# A minibinder against 5-hydroxyisourate hydrolase

A loop phenylalanine, just after a proline, marks this site on 5-hydroxyisourate hydrolase from Nocardioides. The site also takes in several strands, an alanine-rich loop and the chain's C-terminus.

Target sequence: MPTLSTHVLDAALGRPAAGVGVTLTAPDGAAIATATTDDDGRFRFPDPVAVGPHGLRFATGPWFAAQGRETFFPHVDLAFEVTESQPHFHVALLLSPFAYTTYRGS

Starting binder: SLYEALAGMSEKELERQLRELTEGLINYLKRQGEEAEEFKKYLEPEAFAKDFDKFAEKLLKIIEKHKGSEVGDILYYMFLFHAGIYAAMKKKRQ

Predicted starting complex, target first:
Amino acid sequence: MPTLSTHVLDAALGRPAAGVGVTLTAPDGAAIATATTDDDGRFRFPDPVAVGPHGLRFATGPWFAAQGRETFFPHVDLAFEVTESQPHFHVALLLSPFAYTTYRGS
Amino acid sequence: SLYEALAGMSEKELERQLRELTEGLINYLKRQGEEAEEFKKYLEPEAFAKDFDKFAEKLLKIIEKHKGSEVGDILYYMFLFHAGIYAAMKKKRQ
């Protein structure tokens, strides 16, 4: 079963986004795990996941608010497909207050 | 799509996005130990629009240096966002 990781960069300041709350959801919508990005803006989920569609919710609103920064995004919800095609999936988020970019990392 | 979203922005909003994205790029390059000072002129929208080919040449060389790494991927996606801004600005200035 594949594993998952994420990395959040504060793209406006060009630095890791440390302390972002992250929730992983299963294909049935149930929360599997909650986490907080580390000082390098990263988190690796320790348990493998089933195949199927999963979700990552990034608690961007509270994160920007704690810094006194406005944002358009109260949260960012990303849906992605987990398959047996790879042993690991990395979900990257380049986060700015009013825009973001996401991609599957290598 | 990113291009559809950018094409719908006003020129003022595109310039705001350019400044924000370029400041982020400069800071990220500094953290990676790369030459960042040459990118400060691209905070100016007119310089960015005029000299996009030079912006792209400089950034793509750094991206190639980091090919196959996470740093290279981050810079590549920042570059794509800049290219989208350039394309949208060029369209509005026709």

The starting binder laid helix 2 along target residues A12 to R15, P97 and F98, while helix 5 reached from A99 to S106. All structures and binding outcomes here came from computation, not experiment. Each swap was made in the binder, and each mutant was compared with the parent sequence, the best design up to that point.

## Helices 1 and 2

Y28L replaced a helix 2 tyrosine that rested on target L9 and G14. The mutant was predicted to bind worse. It could not be placed reliably on the target, perhaps because leucine lacked the ring's reach and flat face.

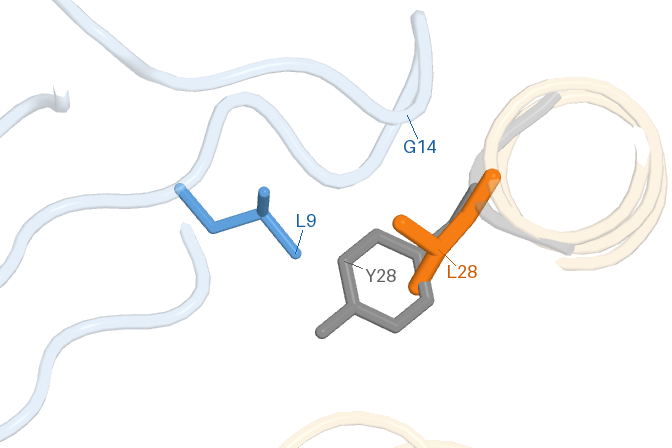
Y28L beside target L9 and G14, with the old side chain gray, the new one orange and target residues blue. These views use one predicted model apiece and draw its polar contacts as dashes; a bond that most other predictions lack is treated as absent in the text.

A5Q lengthened a helix 1 residue that had no lasting target contact. It came out far ahead in the prediction and was kept. Glutamine met target A99 and Y100 and hydrogen-bonded to the Y100 backbone, probably anchoring helix 1. Contacts also shifted elsewhere: binder Q17 and L21 reached target S96 and A11, while binder I74 left target L94.

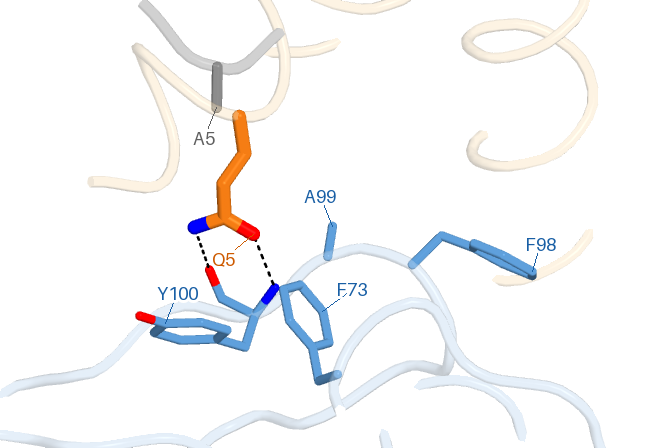
A5Q near target F98, A99 and Y100, with the old binder laid onto the new pose.

L2M/Q5S/G24H changed that glutamine, a leucine touching target T101, and a glycine whose backbone hydrogen-bonded to that of target A12. The model rated this mutant far less likely to bind and found no dependable pose. Histidine may have crowded the loop, or serine fallen short of Y100, but the effects could not be separated.

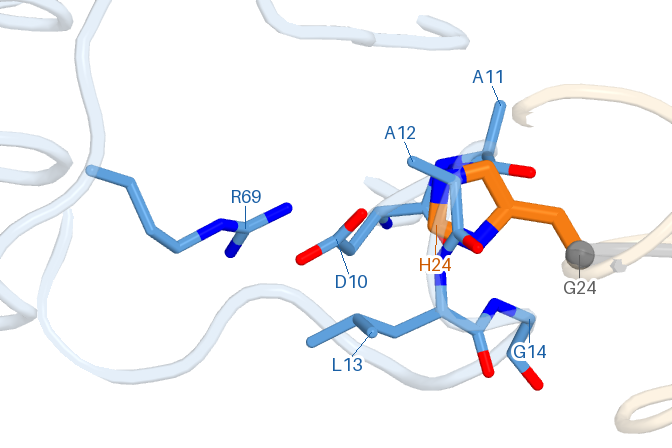
G24H laid onto the earlier pose, near target A11, A12 and L13.

## Helix 5 and the target's last strand and tail

Y77H altered the ring lying against target Y103. Predicted binding improved, and the mutant became the parent sequence. Histidine touched the same residue, so the contacts did not explain the gain.

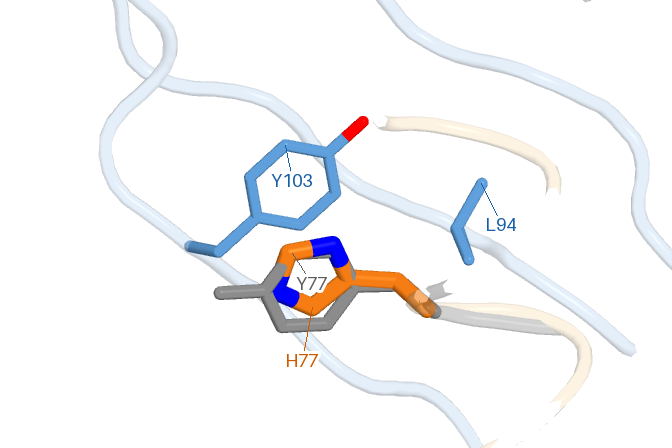
Y77H beside target L94 and Y103.

H77M exchanged that histidine on target Y103 for a flexible chain. It fell far behind in the prediction, although methionine touched target L94 and T101 as well as Y103. A ring may have suited this spot better than broader hydrophobic contact.

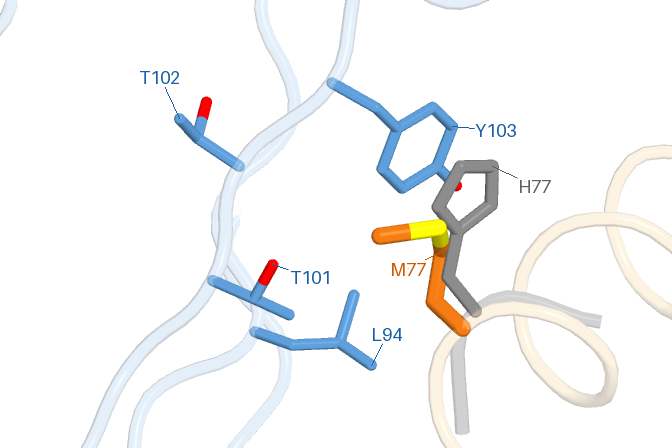
H77M among target L94, T101 and Y103.

F81L shrank a side chain seated on target A99, Y100 and T101. The mutant was predicted to bind far worse. Leucine only grazed A99 and T101, and binder Q5 lost its backbone hydrogen bond, suggesting that the ring both filled this patch and helped position helix 1.

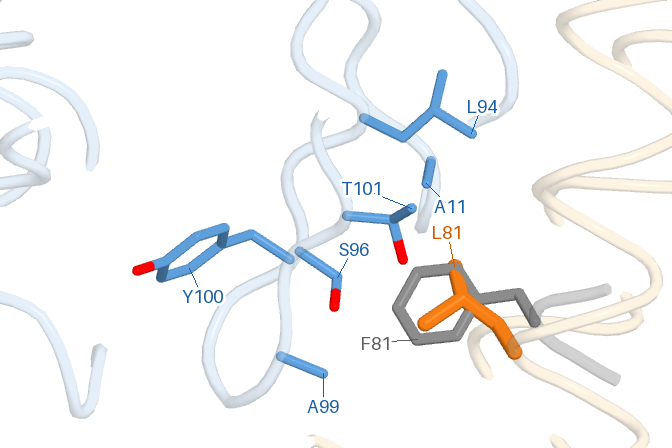
F81L facing target A99, Y100 and T101.

D73E extended an acid that hydrogen-bonded to target S106. By the model, binding became more likely, and the swap was carried forward. Glutamate kept that bond, added one to the S106 backbone and lay against target Y103 and G105. Its extra methylene probably gave it the reach to hold the tail.

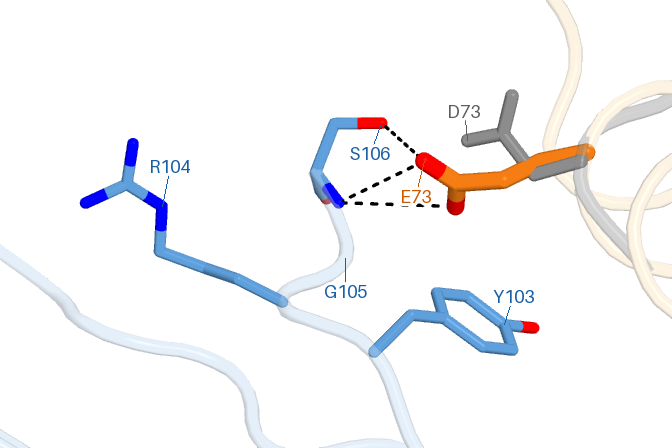
D73E near target Y103, G105 and S106.

F81E put an acid in place of the ring covering target A99 to T101. The prediction left it far behind. Glutamate hydrogen-bonded to T101 but gave up A99 and Y100, and binder Q5 also lost Y100. The new bond presumably could not repay the lost packing and the cost of partly burying a charge.

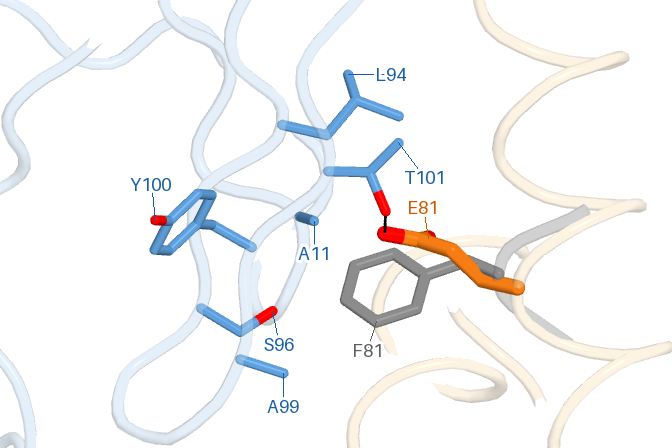
F81E near target L94, A99, Y100 and T101.

## The target's loops and neighboring strands

M9L/E70D/E73L changed a loop methionine skimming target F98 and A99, a glutamate salt-bridged to target R42, and the glutamate holding the tail. This mutant was far less likely to bind, by the model. Binder L9 settled on F98, but D70 lost the salt bridge and L73 retained only target Y103. The missing polar contacts were a plausible cause, though no swap was isolated.

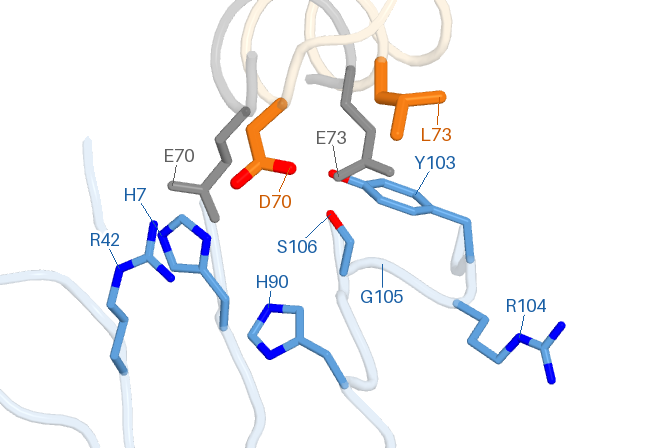
E70D/E73L near target R42, Y103 and S106.

M9Y changed only the methionine that brushed target F98 and A99. It came out behind in the prediction. Tyrosine leaned on F98 and hydrogen-bonded to its backbone, while binder E73 lost target G105. These contacts gave no clear reason for the decline.

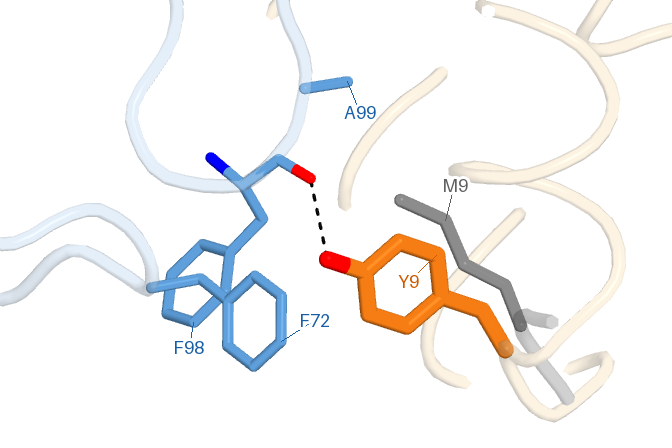
M9Y beside target F72, F98 and A99.

L21R/E73D/M78I replaced a leucine on target A11, the glutamate on the tail, and a methionine lightly touching target L9 and L94. Predicted binding was far worse. Arginine kept A11 and hydrogen-bonded to target S96, aspartate retained only a bond to S106, and isoleucine grazed L94. Binder Q5 and F81 both lost packing against target Y100. A buried charge and the shortened acid may each have contributed.

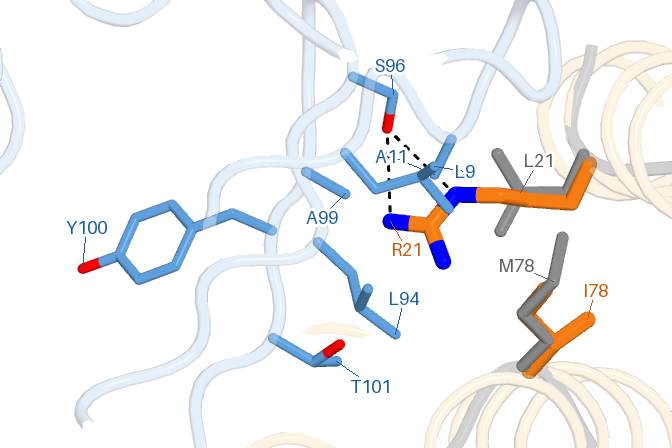
L21R/M78I among target L9, A11, L94 and S96.

Q17T/E23N/H77Y altered a glutamine bonded to target S96, a glutamate just reaching target A12, and the histidine on target Y103. The mutant came out ahead in the prediction, and all three swaps entered the parent sequence. Threonine lost the S96 bond, asparagine hydrogen-bonded to the A12 backbone, and tyrosine stayed on Y103. Since histidine had earlier outranked tyrosine, the helix 2 swaps may have supplied the gain, but neither was tested alone.

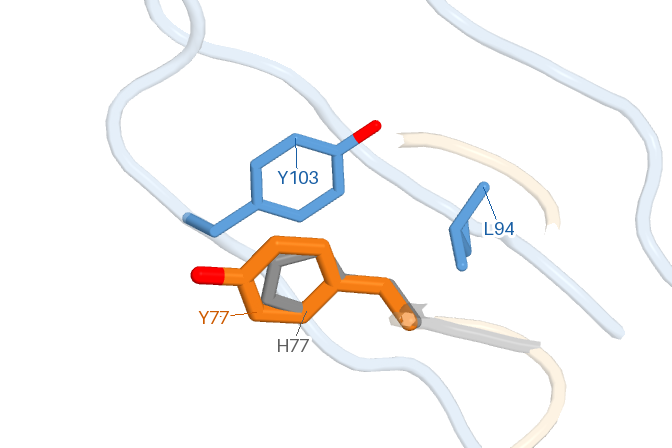
H77Y beside target L94 and Y103.

## Helix 1 at target Y100

Q5F replaced the glutamine that touched target Y100 and bonded to its backbone. The model judged binding far less likely. Phenylalanine rested on target A99 instead, and its inability to form that hydrogen bond probably mattered.

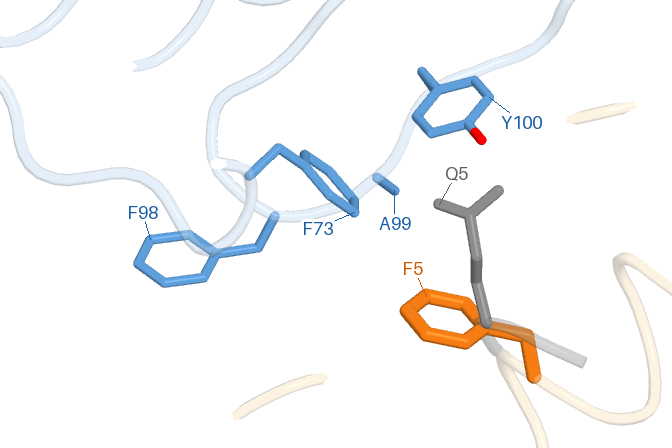
Q5F near target F73, A99 and Y100.

Q5A returned the same glutamine on target Y100 to the starting alanine. This mutant was predicted to bind far worse. Alanine made no persistent contact, supporting the idea that the amide anchored helix 1.

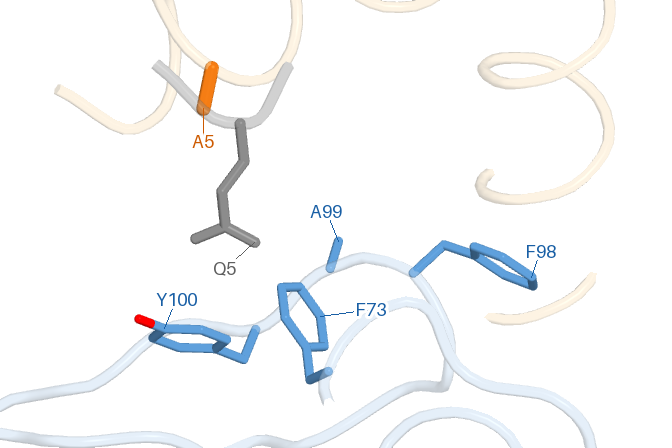
Q5A near target F98, A99 and Y100.

## The contact faces of helices 2 and 5

G24W added a bulky ring where the binder's backbone hydrogen-bonded to that of target A12. It finished far behind in the prediction, without a reliable placement. As with the histidine mutant, the likely problem was too little room between the backbones.

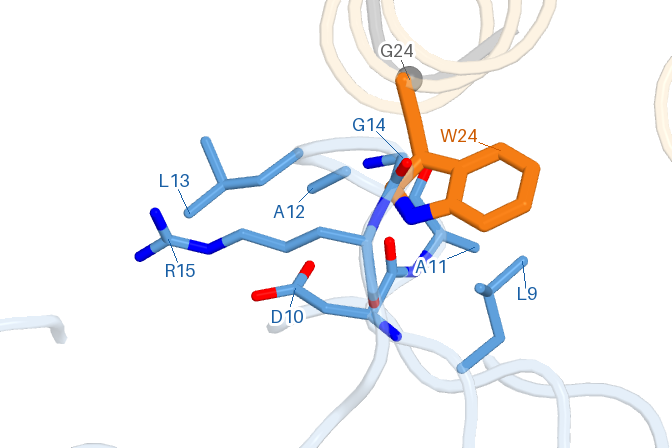
G24W laid onto the earlier pose, near target A11 to G14.

L2P/Y77R/F81Q changed a leucine grazing target Y100 and T101, the tyrosine on target Y103, and the phenylalanine spanning target L94 and A99 to T101. Modelled binding was far worse. Arginine touched L94 and Y103, glutamine held only T101, and proline skimmed Y100, which binder Q5 no longer held. Losing F81 fitted the earlier pattern, although the other swaps could have contributed.

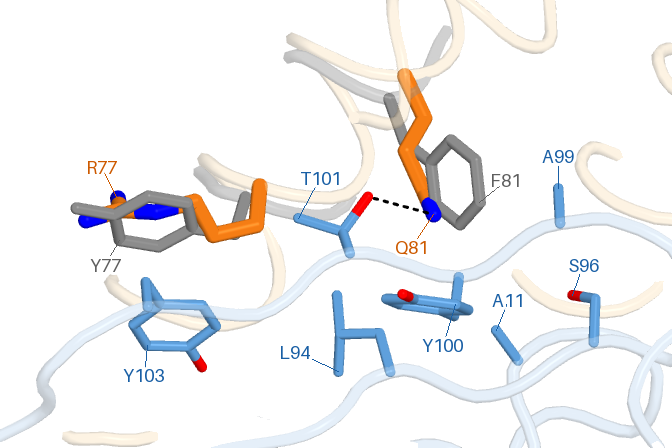
Y77R/F81Q facing target L94, T101 and Y103.

E20H replaced a glutamate lying against target A12 and P97. The prediction was about level, and the parent sequence stayed. Histidine kept both contacts and added target F98, suggesting that this position did not depend on a negative charge.

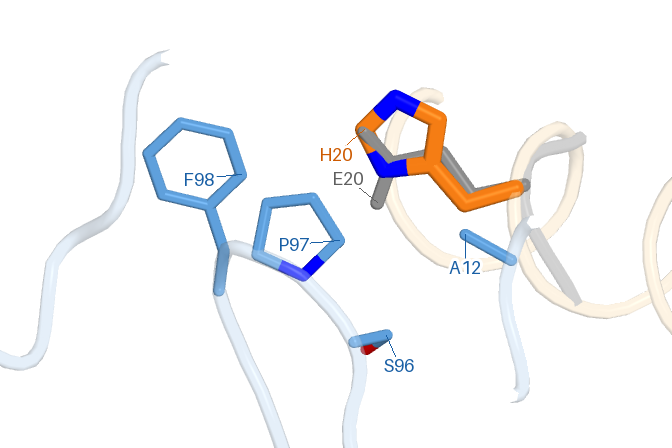
E20H beside target A12, P97 and F98.

## The whole interface

The best design carried A5Q/Q17T/E23N/D73E and was predicted to bind far better than the start, with a confidently modelled interface.

Final binder: SLYEQLAGMSEKELERTLRELTNGLINYLKRQGEEAEEFKKYLEPEAFAKDFDKFAEKLLKIIEKHKGSEVGEILYYMFLFHAGIYAAMKKKRQ

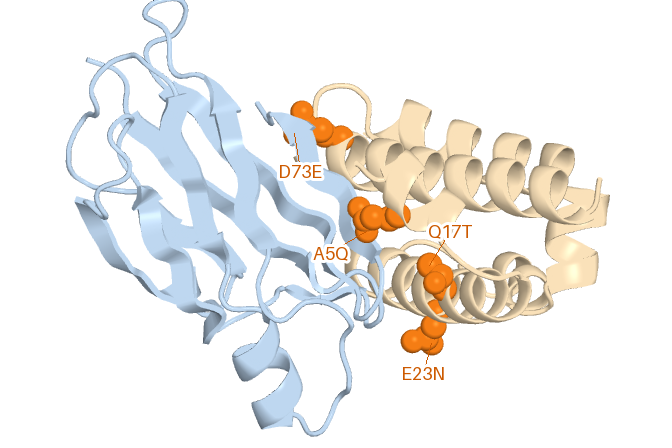
The final complex, with the target pale blue, the binder pale orange and side chains that differ from the start as orange spheres.

The predictions favored glutamine at binder position 5, bonded to the target's Y100 backbone, together with phenylalanine at 81 over target L94 and A99 to T101. They preferred glutamate at 73, long enough to hold the target's tail, and a ring at 77, histidine or tyrosine, against target Y103. On helix 2, they favored glycine at 24 and tyrosine at 28. Support for binder N23 on the target's A12 backbone, L21 on target A11 and E70 on target R42 came only from combined swaps.

The predictions argued against bulk at binder position 24, nonpolar residues at 5, leucine or a charge at 81, methionine at 77, leucine at 28 and tyrosine at 9. Added contacts alone were a poor guide: the favored designs paired well-fitted rings with hydrogen bonds to the target's backbone.